# Designing a minibinder for TerB

The target is the putative tellurium resistance protein TerB from Deinococcus.

Target sequence: MGFFNKLRQLAEDGTKMAQDGYARFNNAAFADATMAACALIGAADGQIDSQERSRTAQFITSSDKLRTFDVSKLREKYERYCDVISRDFDFGKIELMQVIGKVRKPEEARAVVQLAVVIANADGDFDAREQAVMREVIHALGLSPAEFGL

Starting binder: MSPKARKLIRKIAEKAEKVEELAPELKKAIKRGDKKEIPELLSQIQIYLMIINVLFEKLDKALEEEAQ

A model of the two together, with the target as the first chain:
Amino acid sequence: MGFFNKLRQLAEDGTKMAQDGYARFNNAAFADATMAACALIGAADGQIDSQERSRTAQFITSSDKLRTFDVSKLREKYERYCDVISRDFDFGKIELMQVIGKVRKPEEARAVVQLAVVIANADGDFDAREQAVMREVIHALGLSPAEFGL
Amino acid sequence: MSPKARKLIRKIAEKAEKVEELAPELKKAIKRGDKKEIPELLSQIQIYLMIINVLFEKLDKALEEEAQ
Repeated sequence: MGFFNKLRQLAEDGTKMAQDGYARFNNAAFADATMAACALIGAADGQIDSQERSRTAQFITSSDKLRTFDVSKLREKYERYCDVISRDFDFGKIELMQVIGKVRKPEEARAVVQLAVVIANADGDFDAREQAVMREVIHALGLSPAEFGL
Repeated sequence: MSPKARKLIRKIAEKAEKVEELAPELKKAIKRGDKKEIPELLSQIQIYLMIINVLFEKLDKALEEEAQ
């Protein structure tokens, strides 16, 4: 009873703190890196499932967690990166990793990982292929997977 | 309660255990003044809290559907 209410309040407060922090990183490189990472996680098996793509796009536009951003522009970026992957997975992956690598500040890079995890998989359960993509994204950001328990 | 709602409660509890594991590590890092480890631990805790928040939203929806 009291535990669940305290946990809910902590989760709400922690989410609000994250949202306030992301306002400082509201720049094109951060937005592009986050959306590219979401597309790559969604393509962990080598292709993008259209239903998963649609659910993610809807989450981007309807999520309270992204209200400090221009969510229509975020959705547009996500859809474009999904198209890049769908045209040619191998070249698309290289291009998106280069986009991700433009984020250089560690605090921004950690926020990219944080948002991409939440946006791409709201259940927080990643299979082995998604975890492998996450490790690649983390390396492209100049971070170590170990710091995320990967 | 439905199987869907029970599964969501288990997932919330599972993620809460991860936060509980990280909290003492953060406390130790603060005591040491470990400027590298502190932001890494905060980032991990933040991820789990955001996931828990989403899971609570899903639980609320599942419980509303059961009431119909």

All structures here are computed rather than measured, as is every judgment that a replacement strengthens, weakens or preserves binding.

## The aspartate loop and the target's N-terminal region

The first mutant combines K11I and K58L, and is expected to hurt binding severely compared with the starting design, our initial reference. Binder K11 forms salt bridges with target D123 and D125, while K58 only grazes target A122. The mutant has no reliable modelled pose. Losing positive charge beside an acidic loop is a plausible cause, though the replacements cannot be separated.

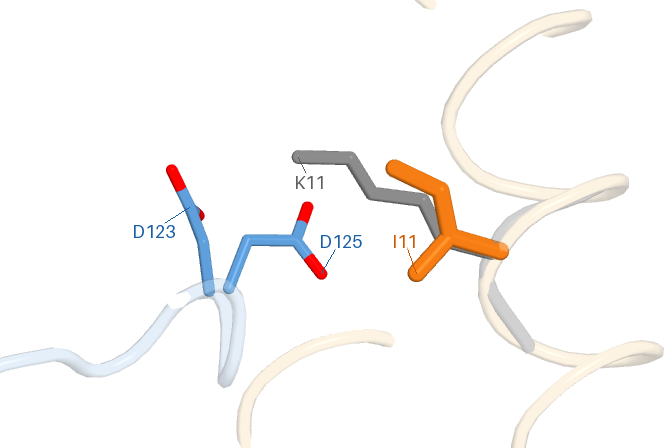
K11I near target D123 and D125, with the mutant overlaid on the reference pose (old side chain gray, new one orange, target residues blue). Here and below, any dashes link polar atoms that lie close in one sampled model; the text goes by what most predictions agree on, which may be fewer bonds.

D60Y is also expected to hurt badly. Binder D60 pairs with the positive charge of target R8. Tyrosine still rests against that arginine but is neutral, suggesting that packing cannot stand in for the salt bridge.

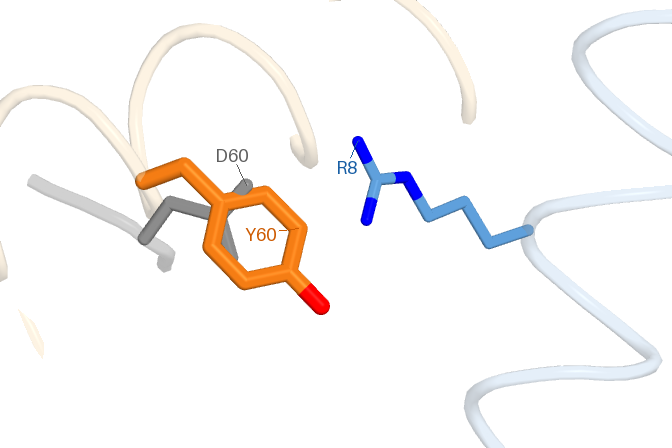
D60Y beside target R8.

With I51R and N53V, predicted binding falls sharply. In the reference, binder I51 lies against target D123 and G124, and N53 against target A11. The mutant cannot be placed with confidence. Arginine may be too long for this spot despite the nearby acids, but valine could also be responsible.

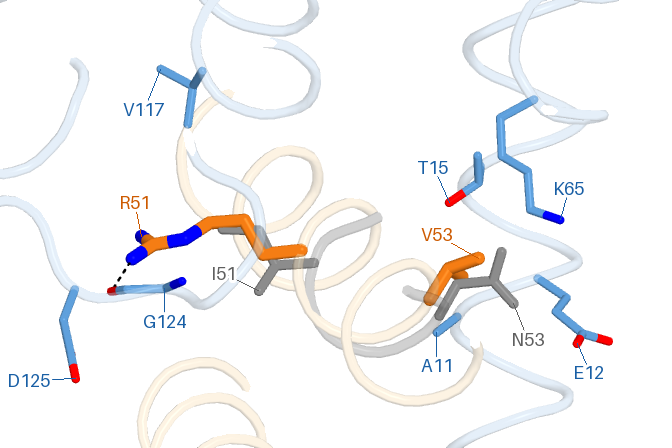
I51R and N53V among target A11, E12, T15, K65, V117, G124 and D125.

Pairing K11R with F56Q is expected to hurt greatly. Arginine keeps the charge but trades the lysine's salt bridges for hydrogen bonds to the backbone of target N121 and G124. Binder K15 also loses its bridge to target D125. Where F56 covers target F4, L7 and R8, polar glutamine touches only R8, so both charge pairing and hydrophobic packing suffer.

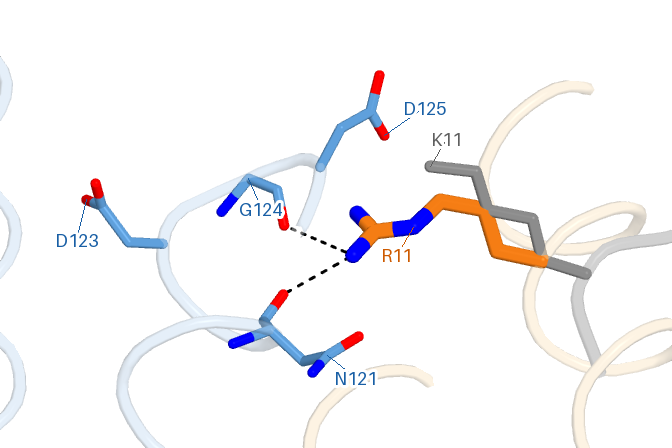
K11R beside target N121, D123, G124 and D125.

Q44T with F56W is expected to hurt. Binder Q44 hydrogen-bonds to the backbone of target E147 and packs against E147 and F148, which the shorter threonine hardly reaches. Tryptophan keeps the phenylalanine's partners, target F4, L7 and R8. The visible loss is at position 44, although the larger ring may contribute.

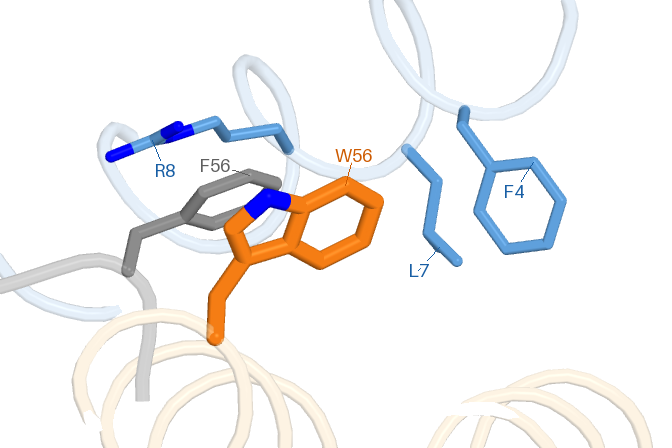
F56W against target F4, L7 and R8.

## The target helix around G14

Q46L is expected to help. Binder Q46 hydrogen-bonds to the backbone of target G14 and touches A18, whereas leucine simply packs against G14. Glycine has no side chain and leaves the helix surface open, so a nonpolar cover may suit it better than an amide that must shed water to bind. This mutant becomes the reference.

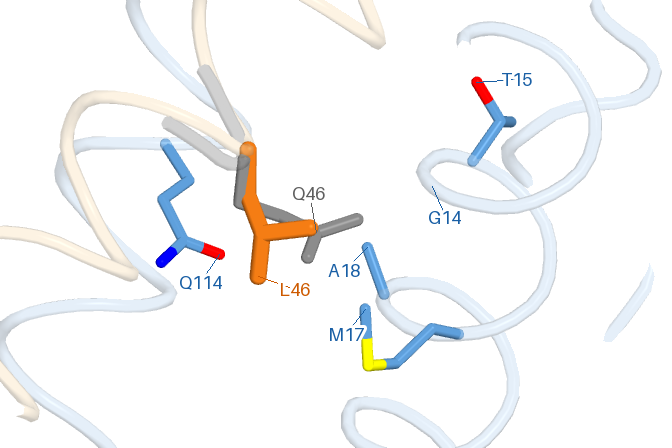
Q46L among target G14, T15, M17, A18 and Q114.

Together, L49N and F56Y are expected to hurt considerably. Binder L49 sits on target L10 and A11, and F56 on target F4, L7 and R8. No dependable pose emerges for the mutant. Each replacement brings a polar group to a largely hydrophobic surface, which may explain the loss.

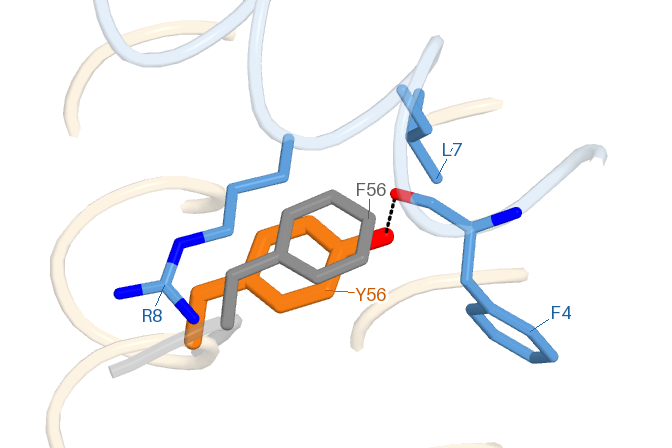
F56Y near target F4, L7 and R8.

## Charged residues at the edges

On its own, K11H is expected to hurt. Histidine touches target G124 and hydrogen-bonds to D125, but the lysine's salt bridge to target D123 disappears, as does that of binder K15 to D125. A shorter, mostly neutral side chain seems a poor match for this acidic loop.

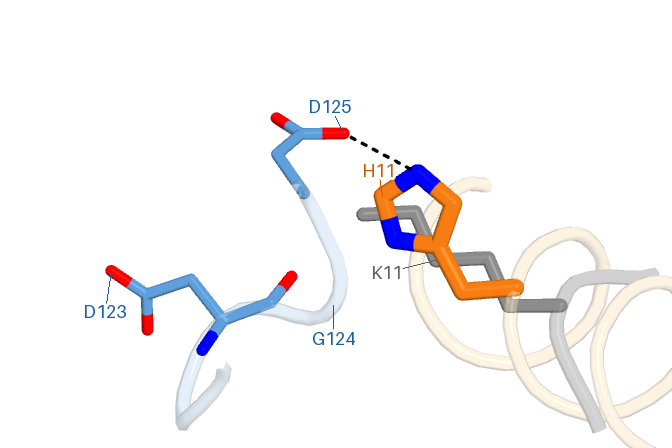
K11H beside target D123, G124 and D125.

E14H with N53D is expected to leave binding about the same. Histidine removes the like-charge pairing of binder E14 with target D125 but makes no lasting contact. Binder N53 touches target A11 and T15; aspartate keeps A11, hydrogen-bonds to T15 and forms a salt bridge with target K65, but approaches the negative E12. Gains and costs may cancel, and the reference is unchanged.

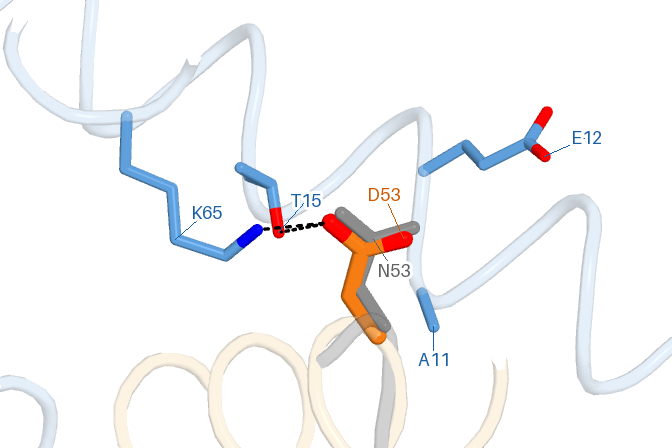
N53D among target A11, E12, T15 and K65.

P39F is expected to hurt. Binder P39 rests on target R110, while phenylalanine finds no stable partner, and binder Q44 loses its packing on target E147. The compact, rigid proline may help seat the start of the binder's second helix.

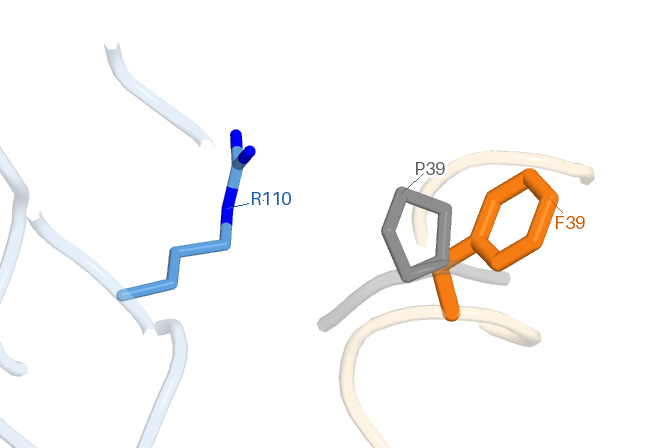
P39F near target R110.

Combining K11Y and P39Y is likewise expected to hurt. Y39 retains the proline's contact with target R110, but Y11 merely brushes target D125 and cannot form the lysine's salt bridge with D123. The K15 bridge to target D125 and the Q44 hydrogen bond to target E147 also go, so both ends of the interface appear disturbed.

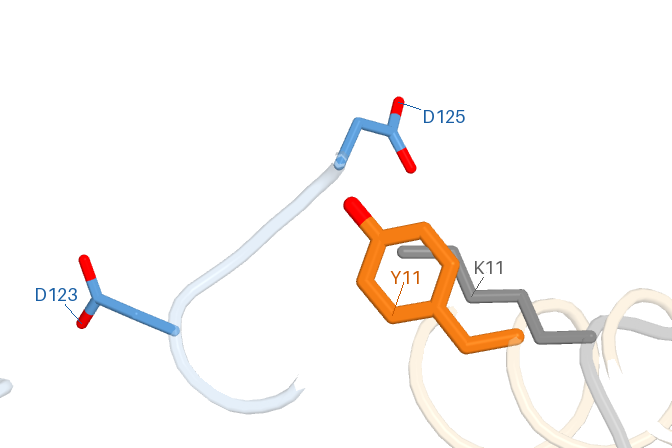
K11Y near target D123 and D125.

For K15H with P39F, the prediction is weaker binding. Binder K15 packs on target G124 and pairs with D125, whereas histidine only skims G124. Binder K11 loses its bridge to target D123 too. F39 does reach target R110 here, but P39F is unfavorable alone, so the cost of K15H itself remains uncertain.

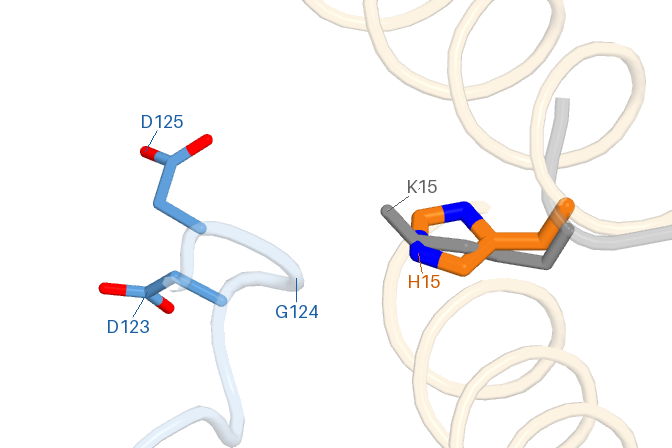
K15H beside target D123, G124 and D125.

## The binder's second helix and its surroundings

L46V is expected to make little difference. Valine packs on target Q114 instead of G14, while binder M50 loses target A18 and binder N53 gains a hydrogen bond to target K65. Position 46 apparently accepts either aliphatic side chain, and the reference keeps leucine.

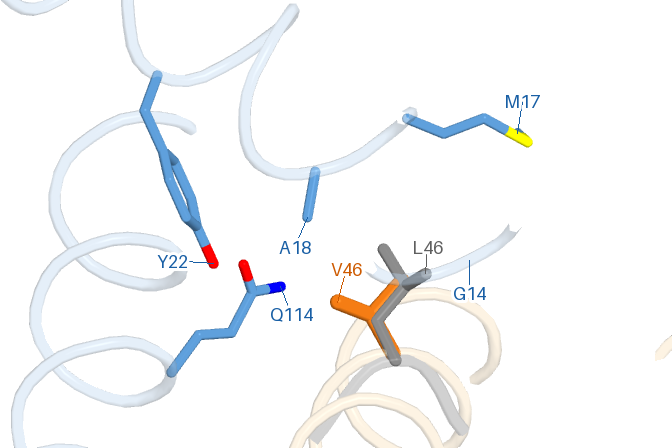
L46V among target G14, M17, A18, Y22 and Q114.

The mutant carrying P39Y and V54M is expected to hurt binding. Tyrosine loses the proline's contact with target R110. Binder V54 fits against target F59, K65 and A122; the longer methionine exchanges K65 for N121. Binder K11 and K15 lose their salt bridges, perhaps because added bulk at either position shifts the binder.

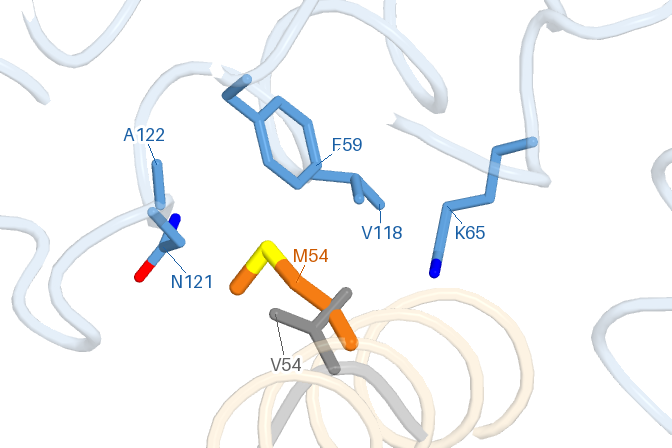
V54M among target F59, K65, V118, N121 and A122.

Q44W plus L49Y is expected to hurt. Tryptophan preserves the glutamine's backbone hydrogen bond to target E147 and its packing on E147 and F148. Tyrosine keeps the leucine's partners, target L10 and A11, and adds G14. These contacts do not explain the loss.

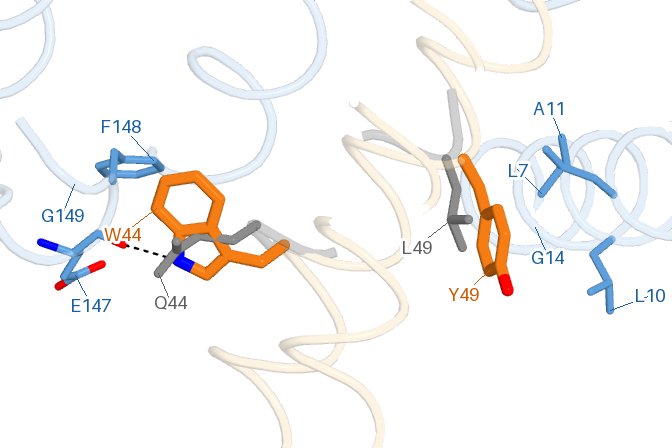
Q44W and L49Y with target L7, L10, A11, G14, E147, F148 and G149.

A13L together with E40A is expected to help. Binder A13 has no persistent contact, while leucine reaches the aromatic rings of target F3 and F4. At binder position 40, alanine keeps the packing on target E147 without the glutamate's like charge. Binder M50 also gains target Q114. Extra hydrophobic contact and reduced repulsion are both plausible contributors, and this mutant becomes the reference.

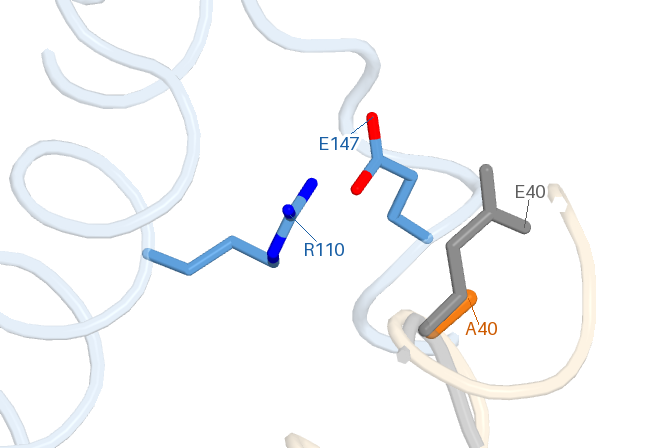
E40A near target R110 and E147.

## What TerB asks of a binder

The best design carries A13L, E40A and Q46L. It is predicted to bind far better than the starting design, with a confidently modelled interface.

Final binder: MSPKARKLIRKILEKAEKVEELAPELKKAIKRGDKKEIPALLSQILIYLMIINVLFEKLDKALEEEAQ

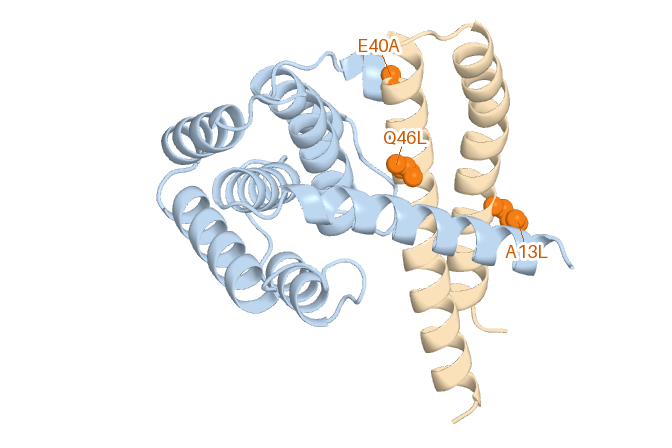
The final complex, with the target pale blue, the binder pale orange and side chains that differ from the start as orange spheres.

The predictions favor a hydrophobic face bordered by complementary charges. Binder I9, L13, A16, L49, I52 and F56 cover the target's nonpolar stretch from F3 to A11, with M50 and V54 packing nearby. Position 46 favors leucine or valine, and leucine at 13 and alanine at 40 are supported as a pair.

Around that face, the models favor lysine at binder position 11, and probably 15, opposite target D123 and D125, and aspartate at 60 opposite target R8. The best design also pairs binder E57 with target K65 and binder K58 with target D123, and keeps P39 on target R110 and Q44 at the backbone of target E147.

The predictions argue against losing the salt bridges at binder positions 11 and 60, or placing an aromatic ring at 39. Evidence from paired replacements also cautions against polar groups at 49 and 56, arginine at 51, extra bulk at 44, 49, 54 or 56, and an acid facing target E147.